DUF1801 domain-containing protein from Micrococcaceae: what makes a nanobody fit it better

Target, DUF1801 domain-containing protein, numbered straight along the chain: MATIADIRVIAAALPQLEEGIGGYGSGAKWSVPRGMVIWRRPLGKADTKRLVDQGQPVPRGEIYAVRTASEIAKKELIDAFGELFFDIQHLTGTDIVLFHLEHIKIDQLREVIIEGWLARVSSTTANAWRETLPGQ
Starting nanobody, also numbered straight along the chain: EVQLVESGGGLVQAGGSLRLSCAASGSISGFSRARWYRQAPGKQRELVASILILGLTIYVDSVKGRFTISRDNAENTLYLQMNSLKPEDTAVYYCWDDPDPPNGIYYWGQGTQVTVSS

Co-folded model of the target and the binder:
């Protein structure tokens, strides 16, 4: 089970990833100059209505969004961990996946934040960071 | 320029095991986001397994518990350990690597044949 404090620890290790407050009262977000990587993203009334109209359960709890490498990468996460990662109609066709912060393991959280961060930084930044990893 | 070469394929009886290897060469910093795909005759190429940047693994349901993806970046090699093989696992297996995800440039291997007989 992960918390917002775990996001902060992970983000502190990633260059250029800065904590901020999302607009529209959505809560915490973490961004690089090229955009948001992970952010609190509760379901709005329109999202909830679409789920109900489609006969789907309405997710509860602490919902966060994270960038993935691609729409294909997003699908892989949902197919493999469908109780944890999910999509909504508003985000169909994007590289953004939703997940339950309180259900994700810390090692999984670290993986998905880094994947989203890599999608939003330069190759120079990414390569410098990779050289700090074990097994170089 | 990265080149990927698979090896370890062959003919094996049902219930047997094979270990596929994929060697990377060229200007490579190791396997980052990597995958194994397979393609049976007359079928579309399908994902088999993925390994993410820090080692989280993803498998399609048909191979879960039987196949293990791994990598050894000191040896620039991606592996697929295939246990409890079934005739439906018969296919050409391809490795795939995205060594620098921000650039979106990825590479395919040429494939290695796996044939599982009853």
């Amino acid at each position: 089970m992960a918390t917002i404090a775990d996001i902060r620890v992970i983000a502190a290790a990633l260059p250029q990833l800065e904590e901020g407050i999302g607009g529209y009262g959505s809560g915490a977000k973490w961004s690089v100059p090229r955009g948001m990587v992970i952010w609190r993203r509760p379901l709005g009334k329109a999202d909830t209505k679409r789920l109900v109209d489609q006969g789907q359960p309405v997710p509860r709890g602490e919902i966060y969004a994270v960038r993935t490498a691609s729409e294909i990468a997003k699908k892989e996460l949902i197919d493999a961990f469908g109780e944890l990662f999910f999509d909504i109609q508003h985000l169909t066709g994007t590289d953004i996946v939703l997940f339950h912060l309180e259900h994700i393991k810390i090692d999984q959280l670290r993986e998905v934040i880094i994947e989203g961060w890599l999608a939003r930084v330069s190759s120079t930044t990414a390569n410098a960071w990779r050289e700090t990893l074990p097994g170089q | 320029e990265v080149q990927l070469v698979e090896s370890g394929g062959g003919l094996v009886q049902a219930g047997g095991s094979l270990r596929l290897s994929c060697a990377a060469s060229g200007s490579i910093s190791g396997f980052s986001r990597a995958r194994w795909y397979r393609q049976a005759p007359g079928k579309q190429r399908e994902l088999v397994a993925s390994i993410l940047i820090l080692g989280l693994t993803i498998y399609v349901d048909s191979v879960k518990g039987r196949f293990t993806i791994s990598r050894d970046n000191a040896e620039n090699t991606l592996y697929l350990q295939m246990n409890s093989l079934k005739p439906e696992d018969t296919a050409v297996y391809y490795c795939w690597d995205d060594p620098d995800p921000p650039n979106g440039i990825y590479y395919w291997g040429q494939g290695t044949q796996v044939t599982v007989s009853s």
Every structure and every verdict below comes from a prediction model's reading of the interface; none of it was measured in a laboratory.

Problem: The first candidate carries four substitutions in the starting nanobody, which serves as the parent sequence. They are asparagine in place of Ser29 in CDR1, phenylalanine in place of Ile53 in CDR2, and, in CDR3, glutamine in place of Asp98 and alanine in place of Pro102. Does the combination help?

Solution: It comes out ahead in the prediction, and all four substitutions are carried forward. Ile53 packs on the target's Leu118, while Phe53 reaches Ile114, Leu118, Trp129 and Leu133, and its backbone still hydrogen-bonds to Glu111. The larger aromatic ring probably covers more of this greasy patch. Asn29 and Gln98 make only slight contact, and Ala102 moves from Ser123 and Ala126 to Ala119. The binder's Asn103 loses its hydrogen bond to Ser123. The gain belongs to the set, not to any one member.

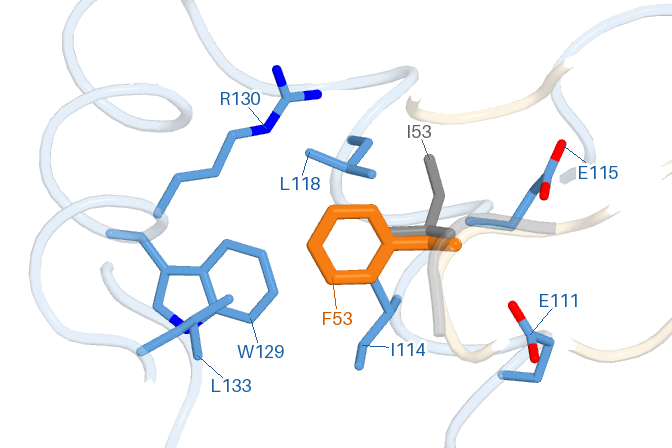
Phenylalanine in place of Ile53, with the old side chain gray, the new one orange and target residues including Ile114, Leu118, Trp129 and Leu133 in blue. The close-ups each come from a single predicted structure, whose polar contacts are dashed; the discussion ignores those that don't recur across predictions.

Problem: The next candidate puts lysine in place of Leu54 in CDR2 and arginine in place of Pro99 in CDR3. Can these positions take a positive charge?

Solution: The pair is predicted to be strongly damaging, and the parent sequence stays as it was. In the parent, Leu54 packs on the target's Arg110, Glu111 and Ile114, and the backbone of Pro99 hydrogen-bonds to Arg130. With both changes, the model no longer finds a placement it trusts, so there are no new contacts to read. One plausible reason is that both new side chains bring positive charge close to target arginines.

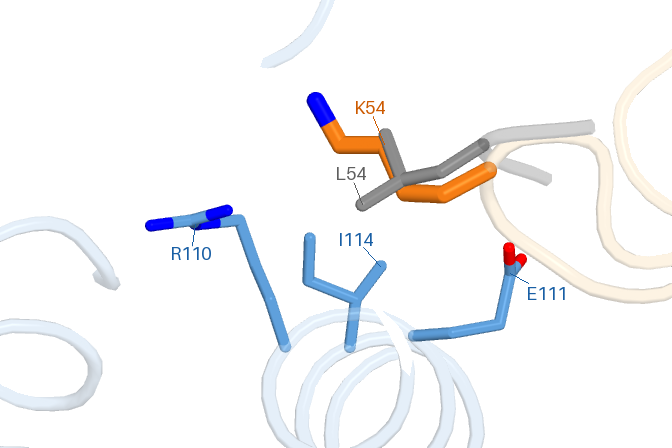
Lysine in place of Leu54, laid onto the earlier design's pose, with target residues Arg110, Glu111 and Ile114.

Problem: Here histidine stands in place of Ile28 in CDR1, Leu54 in CDR2 and Asp100 in CDR3, and phenylalanine stands in place of Ala102 in CDR3. How does the interface respond?

Solution: The candidate underperforms the parent sequence in silico by a wide margin, and nothing is kept. Before the change, Leu54 packs on Arg110, Glu111 and Ile114, Ala102 rests on Ala119, Asp100 only grazes Ser123, and Ile28 has no steady contact. Afterward the pose is too uncertain to interpret. Swapping greasy Leu54 for a more polar ring may contribute, but four changes at once leave the cause open.

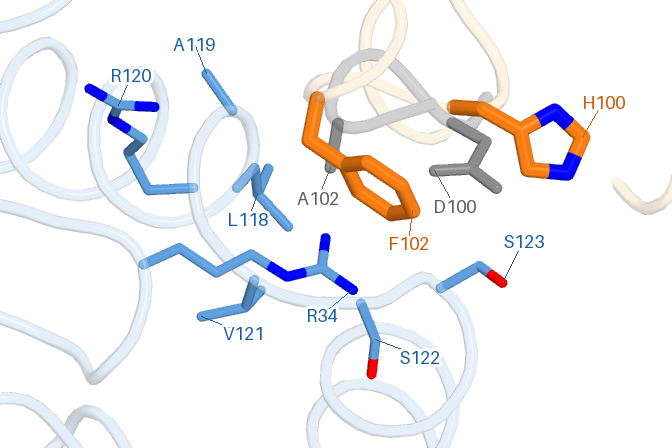
Phenylalanine in place of Ala102 and histidine in place of Asp100, with target residues including Leu118, Ala119 and Ser123.

Problem: Phenylalanine now takes the place of Asn29 in CDR1, while isoleucine takes the place of Phe53 in CDR2, restoring the starting residue there. What is the net effect?

Solution: The modelled interaction gets stronger, and Phe29 and Ile53 both join the parent sequence. Asn29 had only light contact with the target, whereas Phe29 packs on Asn127, Arg130 and Glu131. Ile53 keeps Leu118, Trp129 and the backbone bond to Glu111 but gives up Ile114 and Leu133. Asp100 and Asn103 each gain a hydrogen bond to Ser123. The new aromatic bulk at 29 probably offsets the smaller side chain at 53, though the two are not tested apart.

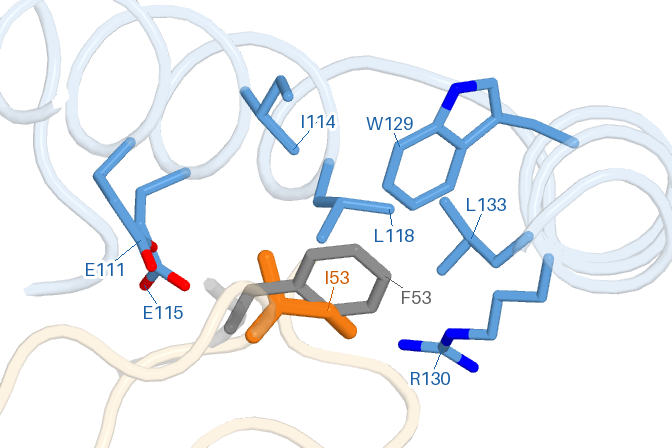
Isoleucine in place of Phe53, with target residues including Glu111, Ile114, Leu118, Trp129 and Leu133.

Problem: Two CDR2 substitutions come next: asparagine in place of Ser50 and phenylalanine in place of Leu56. Is there room for larger side chains?

Solution: Together they are predicted to be severely damaging, and the parent sequence is unchanged. Ser50 hydrogen-bonds to the target's Glu76, and Leu56 packs on Glu111 while its backbone bonds to the same residue. The model cannot place the altered binder with any assurance. Both replacements are bulkier, so crowding is a possible cause, but neither is isolated.

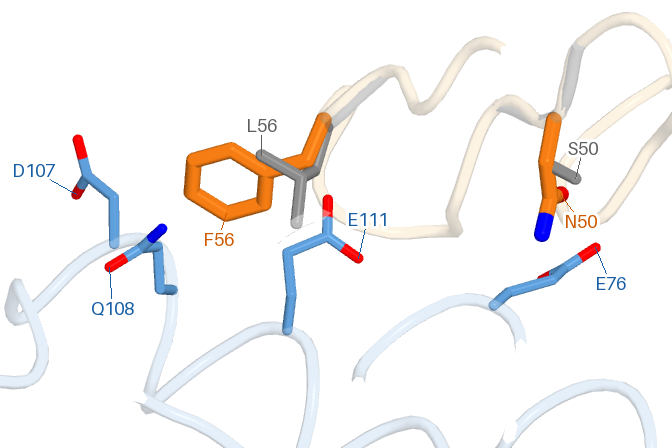
Phenylalanine in place of Leu56 and asparagine in place of Ser50, laid onto the earlier design's pose, with target residues Glu76, Asp107, Gln108 and Glu111.

Problem: This candidate has glycine in place of Phe29 in CDR1 and leucine in place of Ala102 in CDR3. What happens when bulk leaves one loop and enters another?

Solution: It falls far behind the parent sequence in the prediction, so neither change is kept. Phe29 packs on Asn127, Arg130 and Glu131; Gly29 has no side chain to do this and merely brushes Arg130. Leu102 shifts from Ala119 to Ala126. The hydrogen bonds from Asp100 and Asn103 to Ser123 disappear, as does the salt bridge from Arg33 to Glu76. Losing the aromatic ring likely hurts, though Leu102 may share the blame.

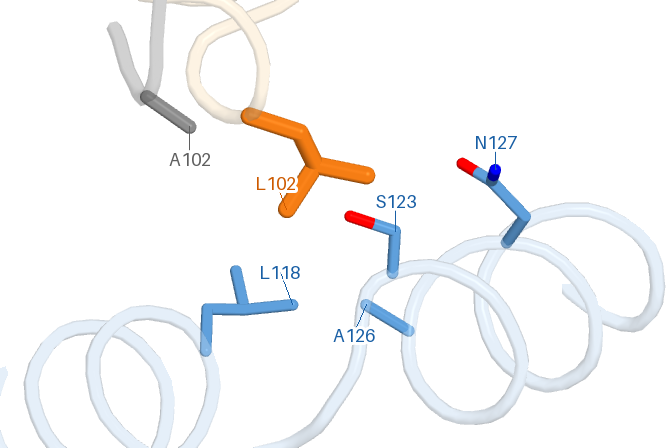
Leucine in place of Ala102, with the old binder laid onto the new pose and target residues Leu118, Ser123, Ala126 and Asn127.

Problem: Tryptophan in place of Leu52 and phenylalanine in place of Leu54 both enlarge CDR2. Does more aromatic surface pay off?

Solution: The candidate is predicted to be worse than the parent sequence, which stands. Yet the contacts grow: Trp52 keeps Glu111 and Glu115 and adds Leu77 and Val112, while Phe54 keeps its old partners and adds Trp129 and Leu133. These contacts do not explain the loss.

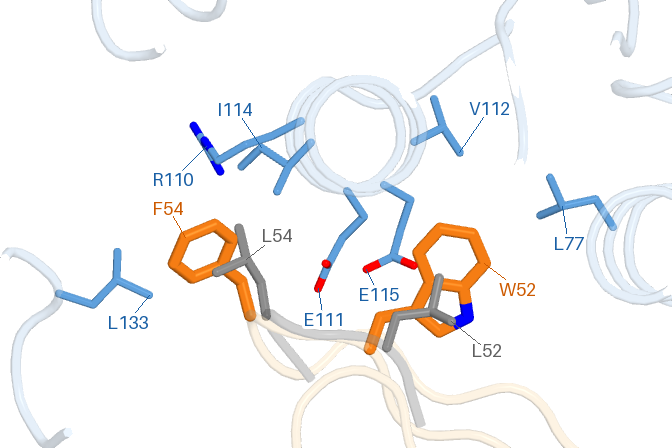
Phenylalanine in place of Leu54 and tryptophan in place of Leu52, with target residues including Leu77, Arg110, Glu111, Val112 and Ile114.

Problem: Tyrosine goes in at two places, replacing Arg33 in CDR1 and Pro99 in CDR3. Can it do the work of both?

Solution: The modelled interaction gets much weaker, and the parent sequence holds. Arg33 forms salt bridges with the target's Glu76 and Glu115, but Tyr33 touches that area only lightly. Tyr99 keeps the backbone bond to Arg130 and adds a hydrogen bond to Asn127, while Asn103 loses its bond to Ser123. The contacts show both gains and losses, and they do not say which substitution is responsible.

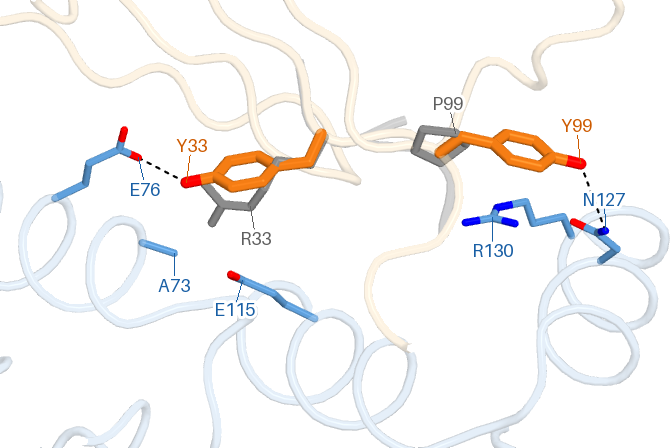
Tyrosine in place of Arg33 and of Pro99, with target residues Ala73, Glu76, Glu115, Asn127 and Arg130.

Problem: Tyrosine again replaces Arg33 in CDR1, this time with threonine in place of Ser50 and alanine in place of Leu52 in CDR2, and alanine in place of Pro99 in CDR3. How does this set fare?

Solution: It is predicted to be heavily damaging, and none of it is carried forward. Tyr33 packs on Glu115 but forms no salt bridge. Thr50 loses the hydrogen bond to Glu76, Ala52 keeps Glu111 but not Glu115, and Ala99 loses the backbone bond to Arg130. The likeliest reading is an accumulation of small losses, with no single culprit identified.

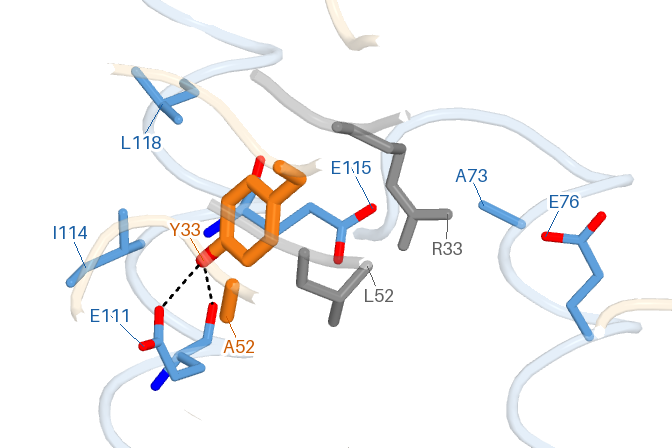
Tyrosine in place of Arg33 and alanine in place of Leu52, with target residues including Glu76, Glu111, Glu115 and Leu118.

Problem: Serine in place of Leu52 in CDR2 is paired with threonine in place of Asp100 in CDR3. Can smaller or uncharged polar groups serve here?

Solution: The candidate trails the parent sequence badly in silico, and the parent is retained. Leu52 packs on Glu111 and Glu115, and Asp100 hydrogen-bonds to Ser123. After the change, no reliable arrangement emerges. Serine offers less greasy surface than leucine, which may matter, but the threonine cannot be ruled out.

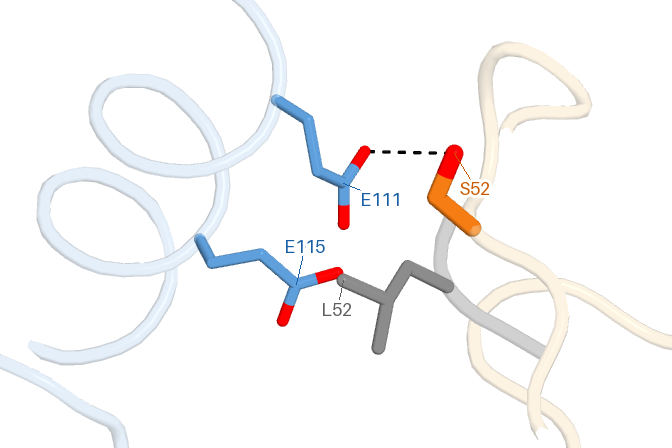
Serine in place of Leu52, with target residues Glu111 and Glu115.

Problem: Phenylalanine replaces both Arg33 in CDR1 and Ile53 in CDR2. Can two aromatic rings make up for a lost charge?

Solution: This candidate outperforms the parent sequence in silico, and both substitutions are carried forward. Phe33 gives up the salt bridges to Glu76 and Glu115 and packs on Glu115 and Leu118 instead. Phe53 keeps Leu118, Trp129 and the backbone bond to Glu111, and adds Ile114, Arg130 and Leu133. Pro101 also gains Ala69, while Leu52 loses its packing on Glu115. The extra greasy contact probably outweighs the lost charge pairing, though the two changes are tested only together.

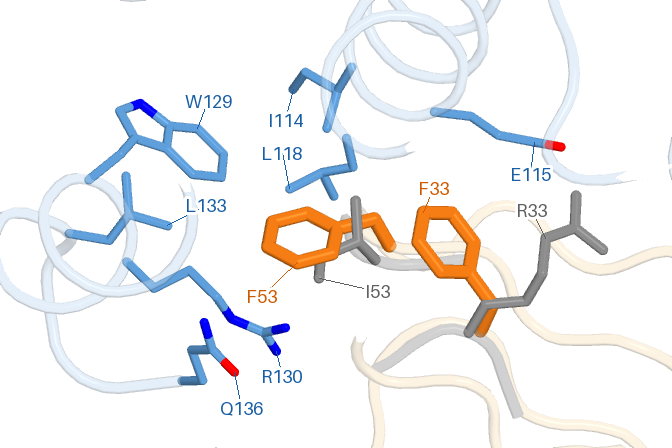
Phenylalanine in place of Ile53 and of Arg33, with target residues including Ile114, Glu115, Leu118, Trp129 and Leu133.

Problem: In CDR2, phenylalanine stands in place of Leu54 and tyrosine in place of Gly55. Does the added reach help?

Solution: The candidate comes out behind in the prediction, and the parent sequence remains. Phe54 holds the same partners as Leu54: Arg110, Glu111 and Ile114. Tyr55 keeps the backbone bond to Glu111 and adds packing and a hydrogen bond to Asp107. Nothing in these contacts accounts for the drop.

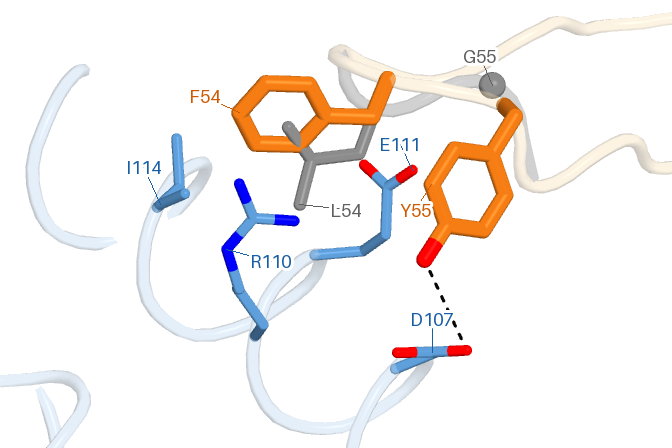
Phenylalanine in place of Leu54 and tyrosine in place of Gly55, with target residues Asp107, Arg110, Glu111 and Ile114.

Problem: Four substitutions arrive together: valine in place of Phe29 and methionine in place of Arg35 in CDR1, and valine in place of Ser50 and arginine in place of Gly55 in CDR2. Is the interface robust to them?

Solution: They are predicted to be highly damaging as a group, and the parent sequence is kept. Phe29 packs on Asn127, Arg130 and Glu131, Arg35 forms a salt bridge with Glu76, Ser50 hydrogen-bonds to Glu76, and the backbone of Gly55 bonds to Glu111. The model offers no trustworthy pose for the variant. Neither valine nor methionine can replace the polar links to Glu76, a likely part of the problem.

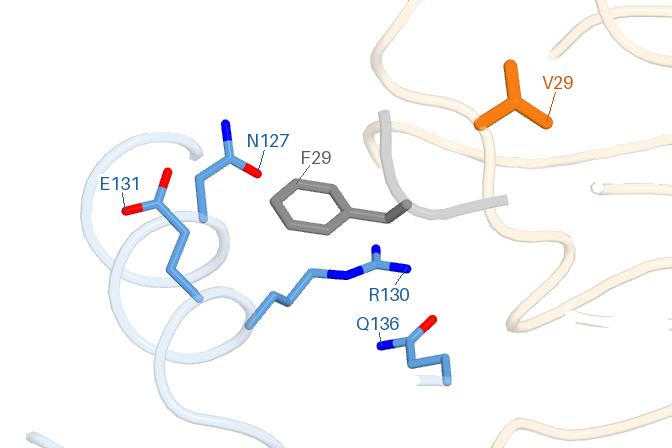
Valine in place of Phe29, laid onto the earlier design's pose, with target residues Asn127, Arg130, Glu131 and Gln136.

Problem: Isoleucine replaces Ser32 in CDR1, and CDR2 receives glycine in place of Leu52, isoleucine in place of Phe53 and phenylalanine in place of Leu54. What does this reshuffling do?

Solution: It is far weaker than the parent sequence in the prediction, and all four are dropped. Ser32 hydrogen-bonds to Arg130, which Ile32 only skims. Ile53 loses Leu118 and Arg130, while Phe54 gains Leu133. Leu56 no longer packs on Phe81, nor Ile58 on Ala80, nor Pro101 on Ala69. Isoleucine cannot hydrogen-bond through its side chain, which may explain part of the loss.

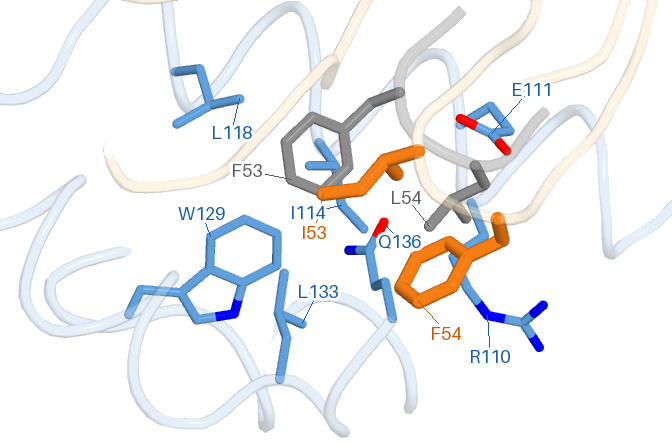
Isoleucine in place of Phe53 and phenylalanine in place of Leu54, with target residues including Arg110, Glu111, Ile114, Leu118 and Trp129.

Problem: Glutamate in place of Phe29 and leucine in place of Arg35 alter CDR1, asparagine in place of Gly55 alters CDR2, and arginine in place of Pro101 alters CDR3. How does the model judge them?

Solution: The candidate falls well short of the parent sequence in silico, and nothing is adopted. Phe29 packs on Asn127, Arg130 and Glu131, Arg35 pairs with Glu76, the backbone of Gly55 bonds to Glu111, and Pro101 packs on Ala69, Leu118 and Ala119. No dependable pose survives. A charged arginine probably suits the greasy surface under Pro101 poorly, but the other three changes could matter as much.

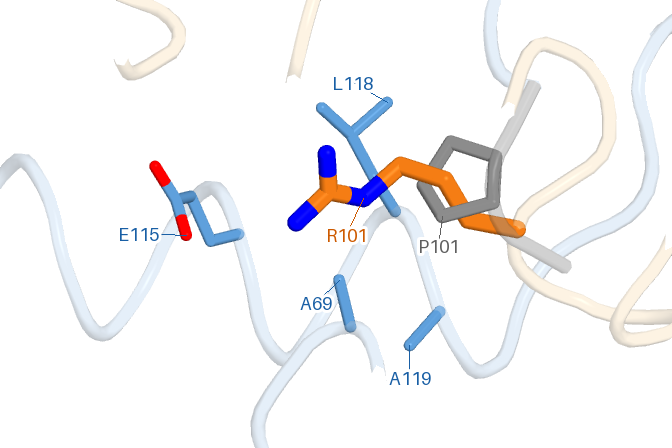
Arginine in place of Pro101, with target residues Ala69, Glu115, Leu118 and Ala119.

The best design overall is the parent sequence left standing here, predicted to be far better than the starting nanobody. It differs by Phe29, Phe33, Phe53, Gln98 and Ala102: EVQLVESGGGLVQAGGSLRLSCAASGSIFGFSFARWYRQAPGKQRELVASILFLGLTIYVDSVKGRFTISRDNAENTLYLQMNSLKPEDTAVYYCWDQPDPANGIYYWGQGTQVTVSS

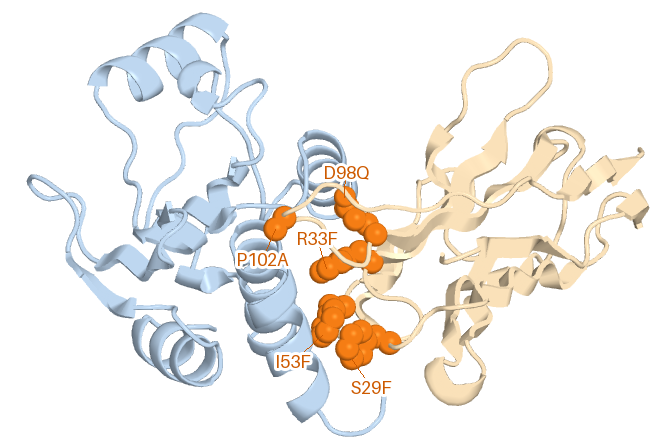
The whole final complex, with the target pale blue, the binder pale orange and the side chains that differ from the start shown as orange spheres.

What does this target want from a binder? The predictions favor aromatic bulk in CDR1 and at the heart of CDR2. Phe29 covers Asn127, Arg130 and Glu131, and glycine, valine and glutamate there all appear in losing candidates. Phe33 sits on Glu115 and Leu118; tyrosine at that position fails twice, though always with companions. Phe53 spans Ile114, Leu118, Trp129 and Leu133, but isoleucine also features in one improved candidate, so its advantage depends on context.

Around these, the predictions favor leaving several residues alone. Leu54 suits its site better than lysine or histidine appear to, and phenylalanine there never accompanies a gain. Leu52 is best kept, since larger and smaller replacements alike accompany losses. Ser50 and Arg35 both engage Glu76, Ser32 bonds to Arg130, and Asp100 bonds to Ser123; no candidate that replaces any of them improves. Gly55 and Pro99 contribute backbone bonds, and their replacements fare no better. In CDR3, Ala102 is compact, and leucine or phenylalanine there coincides with large losses.

What to avoid, then, is charge over the greasy surface, the loss of polar partners for Glu76, and the assumption that more contacts mean a better design. Because every candidate combines substitutions, these remain leanings for each position, not proofs.